The target is a toxin from Acidobacteriota.

Target sequence: MANSYKITEFAVSDLKEIWEYIAEFNSESASRTINELTEKFHLLANNPMLGRTEHDYIIGLRSFPYKKYVIYYFPTENGVEIYRVFHGARNIEDSFEDYFEGLKS

Starting nanobody, numbered sequentially along the chain: EVQLVESGGGLVQAGGSLRLSCAASGSISDSFVMRWYRQAPGKQRELVASITDTGSTTYVDSVKGRFTISRDNAENTLYLQMNSLKPEDTAVYYCWDFQITDQIGQYWGQGTQVTVSS

Modelled complex:
């Protein structure tokens, strides 16, 4: 299969937070936003090298912007693994410290 | 793949009550948001009620105070308690399940007919 994505538990939490934030204003808009992001996950699964390399944060990491969001992912043998989905103004360095803390365990 | 089957629809007189059930073939513990939608003849499908995995609920204004959405994760079932039914509530009612796991999935039931007579 050349077009599959998987979502890390970190990105699952990110997507739920995005949904909850938007749903305070409009529940249909929240669902539509997640659907649009999912379409980008499919696009990236079919085109894993489409995003920008982010070696400075994590070796192999790539990023792909969509609207006010940035999708962080790793290419895999059969597609992509969606690592995080952040609002574009977020401090990325602080957000990745949890990843490094997990590796130390 | 989750399969959803609605039941509990039927013919009821105005002012009556019905309880709709939506049985899921898999665990709904992974369901982030579940909803009831309805579609009356010649109209677009509309959201009726929504419930999240933490139990937070929302309703369209026309059913507030009359309808109650709930979920029972142990029974893998979503419910819609419909009280004080009006002819305007006549529609096919659809269950919808939105799962955010290592995959994102959206699943629809086949629908159950609710008919409210005067």
């Amino acid at each position: 299969m050349a077009n599959s994505y998987k979502i890390t538990e970190f990105a699952v939490s990110d997507l739920k937070e995005i949904w909850e934030y938007i749903a305070e204003f409009n529940s249909e808009s929240a669902s539509r936003t997640i659907n649009e992001l999912t379409e980008k996950f499919h696009l990236l699964a079919n085109n894993p090298m489409l995003g920008r390399t982010e070696h400075d944060y994590i070796i192999g990491l790539r990023s792909f912007p969509y609207k006010k969001y940035v999708i962080y992912y790793f290419p895999t043998e059969n597609g992509v693994e969606i690592y995080r989905v952040f609002h574009g103004a977020r401090n990325i360095e602080d957000s990745f410290e949890d990843y490094f803390e997990g590796l130390k365990s | 793949e989750v399969q959803l089957v609605e039941s509990g629809g039927g013919l009821v007189q105005a002012g009556g009550s019905l309880r709709l059930s939506c049985a899921a073939s898999g665990s709904i513990s992974d369901s982030f948001v579940m909803r009831w939608y309805r579609q009356a003849p010649g109209k677009q499908r509309e959201l009726v009620a929504s419930i999240t995995d933490t139990g937070s609920t929302t309703y369209v204004d026309s059913v507030k105070g009359r309808f109650t959405i709930s979920r029972d994760n142990a029974e893998n079932t979503l419910y819609l308690q419909m009280n004080s039914l009006k002819p305007e509530d006549t529609a096919v009612y659809y269950c919808w399940d939105f799962q955010i796991t290592d995959q994102i999935g959206q699943y629809w039931g086949q629908g159950t007919q609710v008919t409210v007579s005067s």

All structures and binding outcomes described here are computed predictions, not measurements.

Round 1 makes R35->K/F98->S in the binder. R35 in CDR1 hydrogen-bonds to target S27 and S31, and F98 in CDR3 rests against target I34. When these changes are applied, contact with the target is expected to weaken sharply. No reliable pose emerges, and the starting design stays. Losing either arginine's hydrogen bonds or the aromatic ring could be responsible.

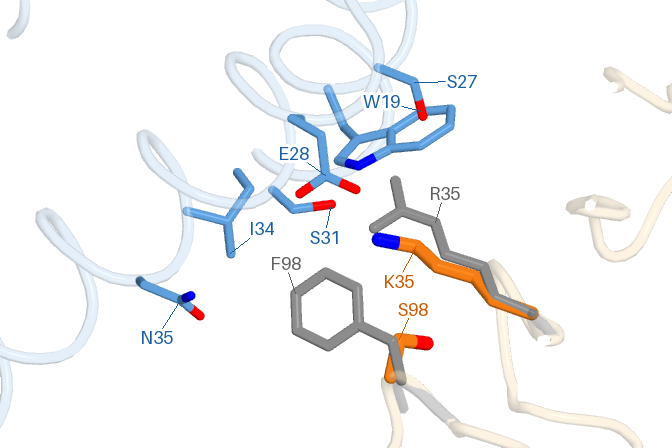
R35->K/F98->S, laid onto the earlier pose near target W19, S27, S31 and I34, with old side chains gray, new ones orange and target residues blue. Dashes in these pictures mark polar contacts in a single prediction; the text counts only contacts that most of the models share.

Round 2 examines Q103->V/Q106->Y in CDR3. Q103 lies against target Y5 and hydrogen-bonds to its backbone, while Q106 hydrogen-bonds to target N35. Predicted binding is diminished, and the pair is dropped. V103 makes no lasting contact, and Y106 lies against target S31. Binder D102 and I104 also lose their backbone bonds to target I7 and Y5, suggesting that the loop loosens from this strand.

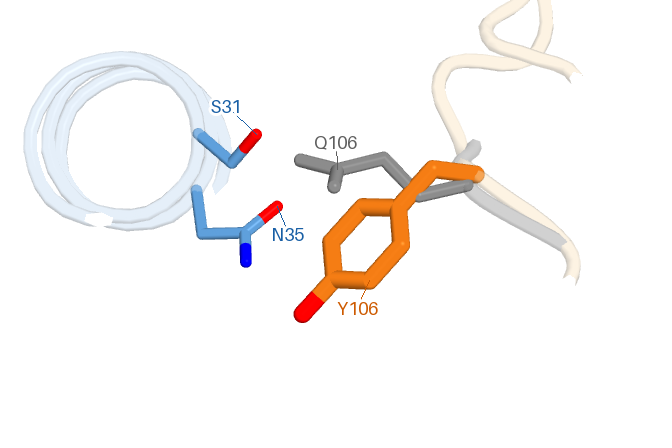
Q106->Y near target S31 and N35, with the old binder laid onto the new pose.

Round 3 tests D102->T in CDR3, where aspartate forms a backbone-to-backbone hydrogen bond with target I7. With this change, the binder is predicted to bind less avidly, so D102 stays. T102 only grazes target I7 and V12, and binder Q103 and I104 lose their bonds to target Y5. Threonine's branched side chain may disfavor the loop shape that pairs with the strand.

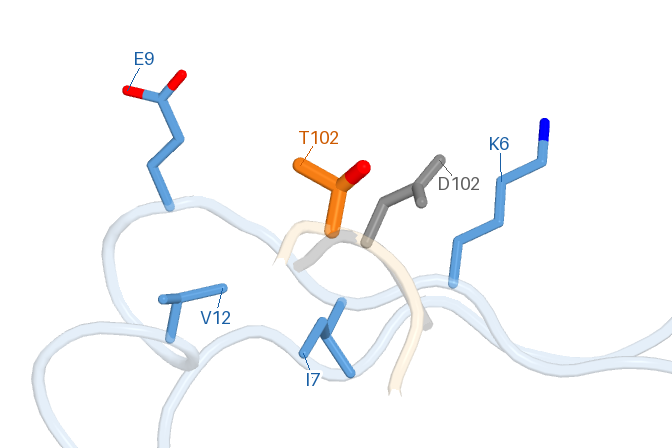
D102->T near target K6, I7, E9 and V12.

Round 4 makes T52->L/Q106->E. T52 in CDR2 has no consistent target contact, and Q106 bonds to target N35. Versus the starting design, the variant is predicted to be the stronger binder, and it becomes the best design so far. L52 settles against target W19 and E106 keeps the bond to N35, although binder I104 leaves target F41. Added nonpolar contact and a charged hydrogen-bond acceptor could each help, but this round cannot separate them.

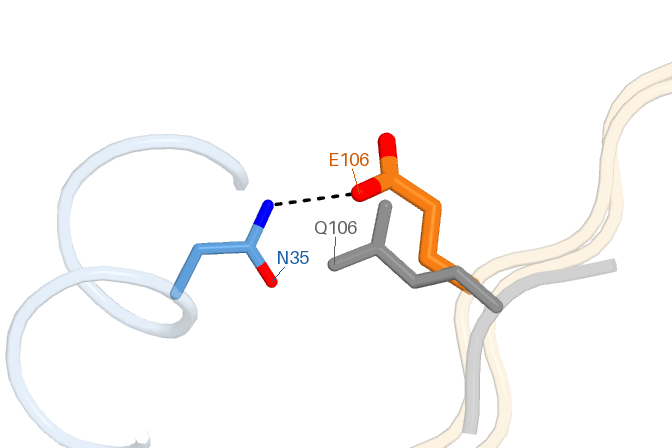
Q106->E beside target N35.

Round 5 introduces F32->I/E106->H. F32 in CDR1 lies across target K16, W19 and E20, and E106 bonds to target N35. The predicted advantage goes to the best design so far by a wide margin. The variant has no dependable pose and is discarded. Isoleucine may cover the helix less well than a flat ring, and histidine may be a poor partner for N35.

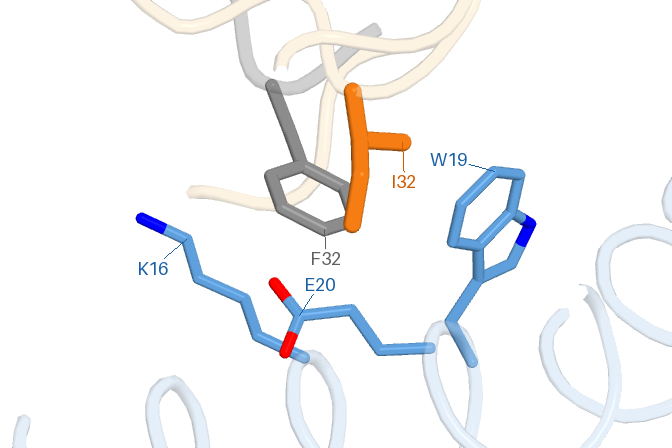
F32->I near target K16, W19 and E20.

Round 6 applies D102->T to the L52/E106 design, at the backbone link to target I7. Once it is made, the modelled interaction is undermined, and D102 is kept. T102 merely brushes target I7 and V12, and binder Q103 loses its bond to target Y5, again suggesting disturbed strand pairing. Binder R35 and Y37 also lose polar contacts with target E28.

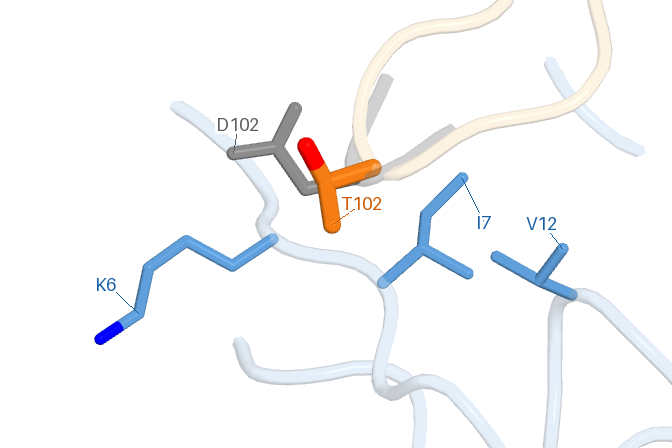
D102->T near target K6, I7 and V12.

Round 7 makes I100->Q in CDR3, where isoleucine nestles against target V12, L15 and K16. Contact with the target is expected to weaken greatly. No credible pose is found, and I100 stays. A polar amide probably suits this largely nonpolar patch poorly.

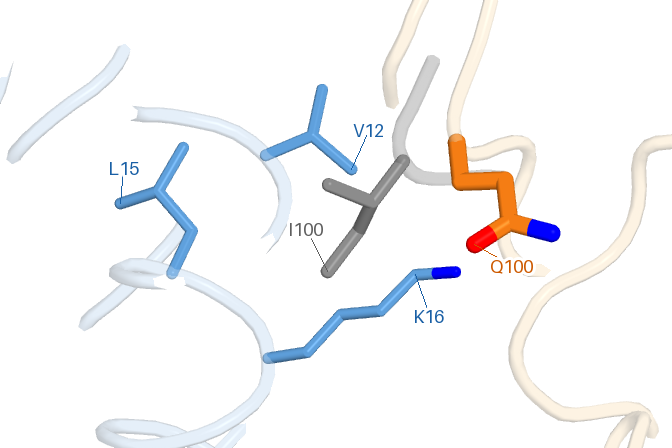
I100->Q, laid onto the earlier pose near target V12, L15 and K16.

Round 8 examines T54->S, at a CDR2 position without stable target contact. Predicted binding is essentially unaffected, and the change is not carried forward. S54 also stays clear of the target, which likely explains the tie. Binder R35 loses its salt bridge to target E28 at no evident cost.

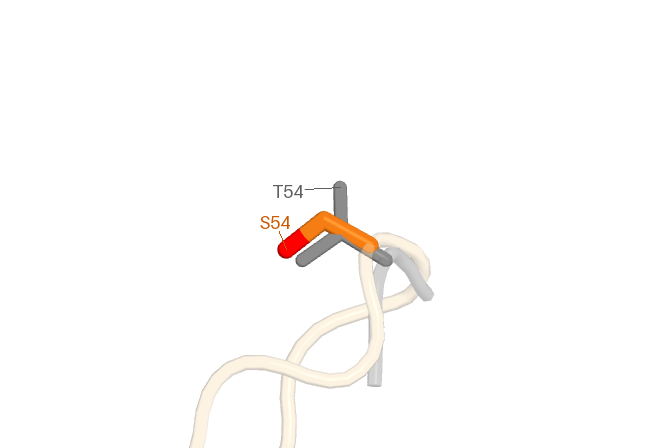
T54->S, with no target residue close enough to be drawn.

Round 9 tests R35->Q. In the best design so far, R35 bonds to the backbone of target S27 and forms a salt bridge with target E28. With this change, the binder is predicted to bind more avidly, and Q35 is adopted. Glutamine hydrogen-bonds to S27, and binder F98 gains contact with target W19, while the E28 contacts of binder positions 35 and 37 disappear. The smaller, neutral side chain may let the neighboring rings fit together better.

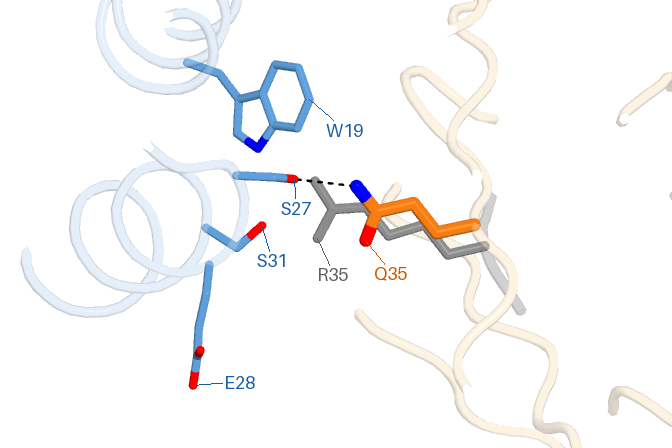
R35->Q near target W19, S27, E28 and S31.

Round 10 combines Q99->F/D102->T in CDR3. Q99 has no persistent target contact, and D102 pairs with the backbone of target I7. Versus the best design so far, this variant is expected to be the weaker binder and is set aside. F99 finds no partner, and T102 skims target I7, E9 and V12. Binder Q103 leaves target Y5 and binder I100 leaves target V12, resembling the earlier loosening with threonine.

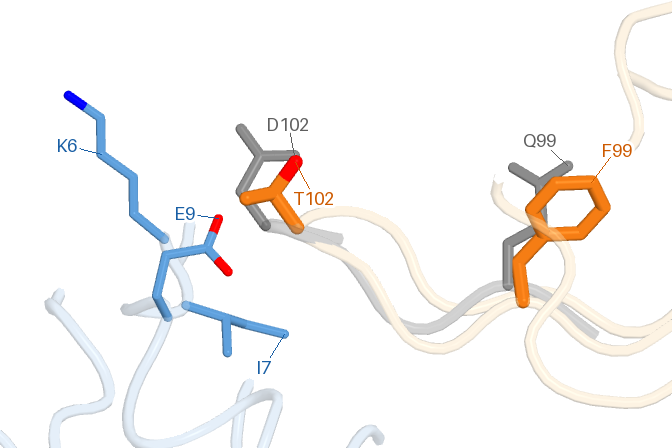
Q99->F/D102->T near target K6, I7 and E9.

Round 11 applies D102->T alone to the Q35 design, where D102 still bonds to target I7. The predicted advantage lies with the best design so far, which stands. T102 scarcely reaches I7, and binder Q103 and I104 lose their bonds to target Y5. The repeated pattern suggests that aspartate supports the shape of this whole segment.

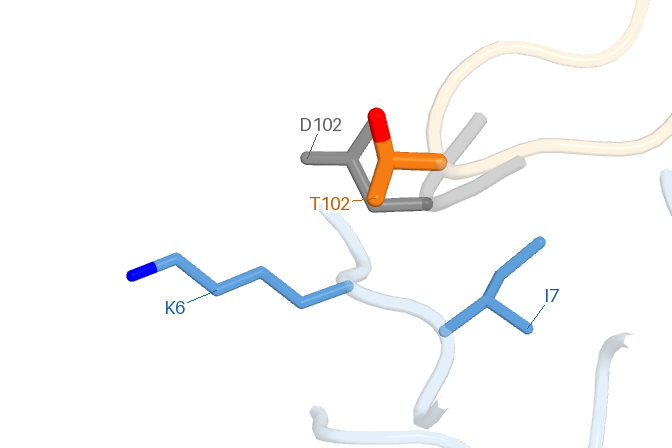
D102->T near target K6 and I7.

Round 12 makes F32->Y/L52->R. F32 covers target K16, W19 and E20, and L52 touches target W19. Once these changes are made, the modelled interaction is severely undermined, and neither is kept. Y32 retains the ring contacts and hydrogen-bonds to target E20, and R52 forms a salt bridge with E20. However, binder D53 loses its salt bridge to target K16, Q35 its bond to target S27, and I100 its contact with target V12. The new polar links may come at the expense of a better overall fit.

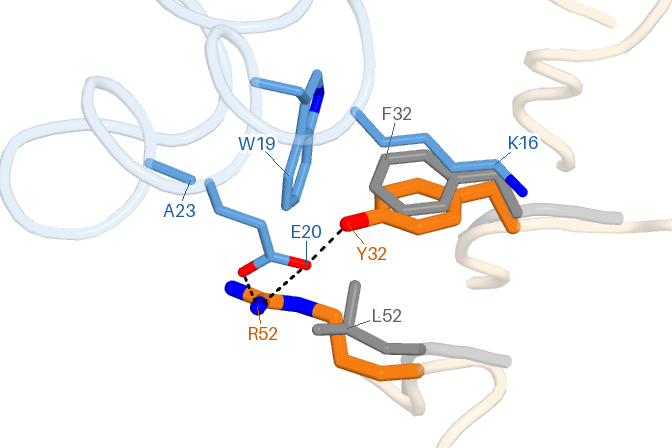
F32->Y/L52->R near target K16, W19, E20 and A23.

Round 13 tests F98->L, replacing the ring that touches target W19 and I34. When it is applied, contact with the target is expected to weaken drastically. The variant cannot be placed reliably, so F98 remains. Leucine is also nonpolar, which suggests that the ring's size and flat shape matter.

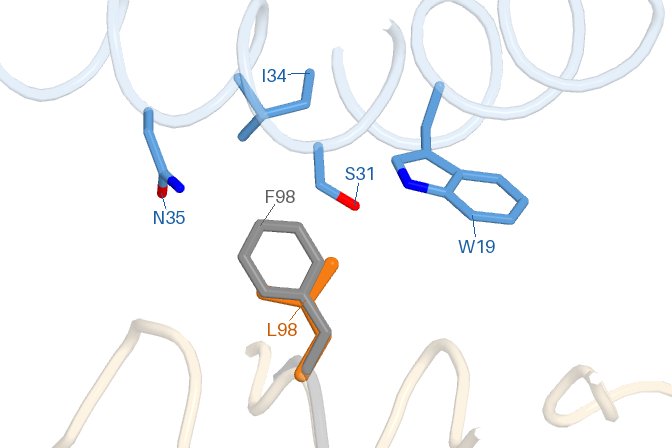
F98->L, laid onto the earlier pose near target W19, S31, I34 and N35.

Round 14 examines E106->Q, restoring the original partner of target N35. Predicted binding is diminished, and E106 is retained. Q106 still bonds to N35, but binder L52 loses target W19, and binder I104 trades target T38 for F41. Glutamate thus appears to contribute in its own right, perhaps as the stronger acceptor, although the contacts do not settle why.

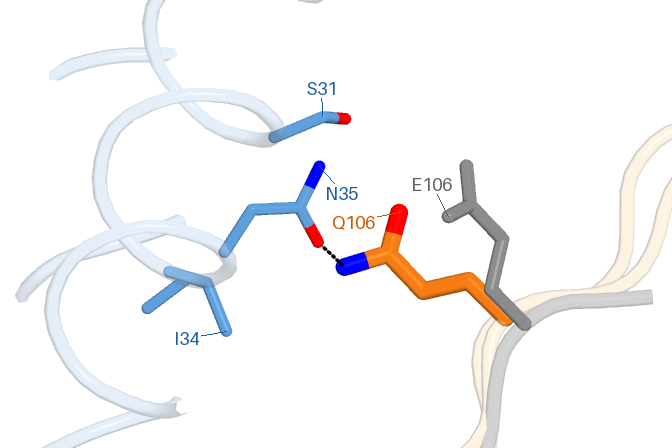
E106->Q near target S31, I34 and N35.

Round 15 makes I100->Y at the patch formed by target V12, L15 and K16. With this change, the binder is predicted to bind far less avidly. No trustworthy pose results, and I100 is kept. Together with the glutamine result, this suggests a site suited to a compact, nonpolar side chain.

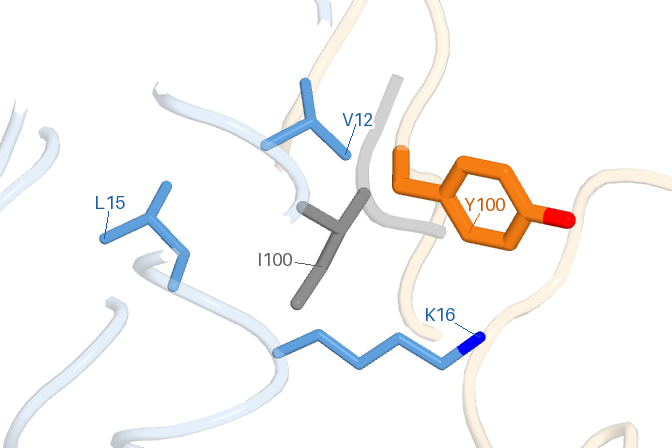
I100->Y near target V12, L15 and K16.

Round 16 tests Q35->Y, replacing the hydrogen-bond partner of target S27. Versus the best design so far, the variant is predicted to be much the weaker binder and is dropped. The binder takes a different pose, in which Y35 bonds to target N35 and T38 and rests on T38. The rigid ring may not fit where flexible arginine and glutamine do.

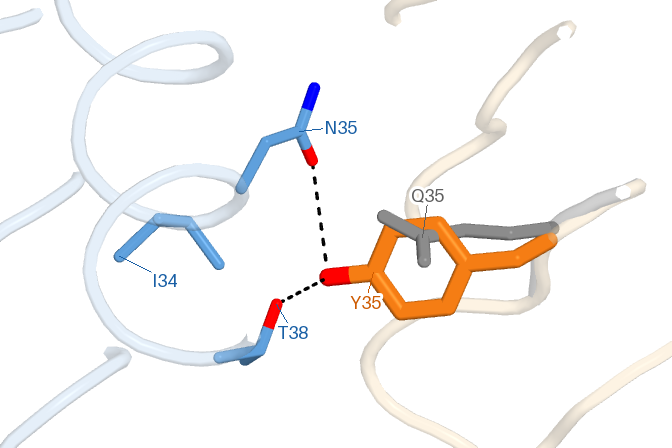
Q35->Y near target I34, N35 and T38, with the old binder laid onto the new pose.

Round 17 makes F98->W, at the position touching target W19 and I34. The predicted advantage goes heavily to the best design so far, and F98 stays. W98 keeps both contacts and adds target S31, but binder I100 loses target L15 and binder I104 loses target I34. The larger ring probably crowds its neighbors off the surface.

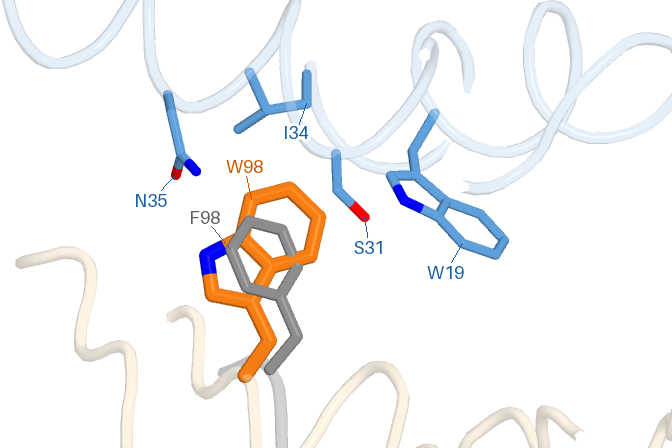
F98->W near target W19, S31, I34 and N35.

The best design overall comes from round 9 and carries R35->Q/T52->L/Q106->E. It has a confidently modelled interface and is predicted to bind far better than the starting design.

Final sequence: EVQLVESGGGLVQAGGSLRLSCAASGSISDSFVMQWYRQAPGKQRELVASILDTGSTTYVDSVKGRFTISRDNAENTLYLQMNSLKPEDTAVYYCWDFQITDQIGEYWGQGTQVTVSS

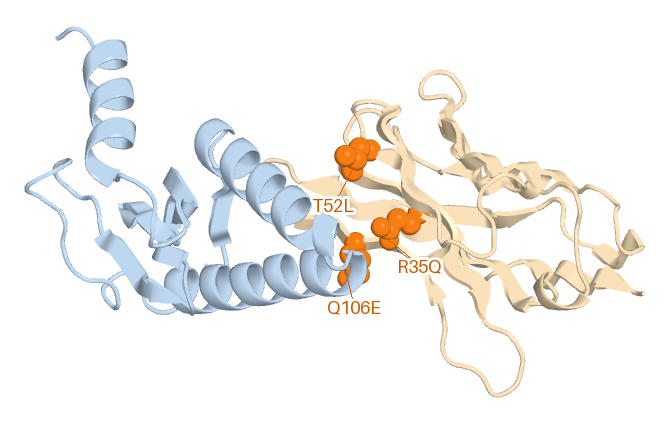
The final complex, with the target pale blue, the binder pale orange and the side chains that differ from the start as orange spheres.

The predictions favor a closely fitted nonpolar core on the target's helices. Binder F32, V33, L52 and F98 gather around target W19, F98 also reaches target I34, and I100 covers target V12, L15 and K16. Position 98 favors phenylalanine over both leucine and tryptophan, and position 100 favors isoleucine over polar or aromatic replacements. The case for F32 and L52 is less direct, since they were changed only in pairs.

Along the target's strand, the predictions favor keeping binder D102, Q103 and I104, which hydrogen-bond to target I7 and Y5, with I104 also resting on target I7, I34 and T38. The favored polar contacts around the core are binder Q35 with target S27, D53 with target K16, and E106 with target N35. Threonine at binder position 102 and tyrosine at 35 are best avoided, as are changes that gain a contact while displacing established ones.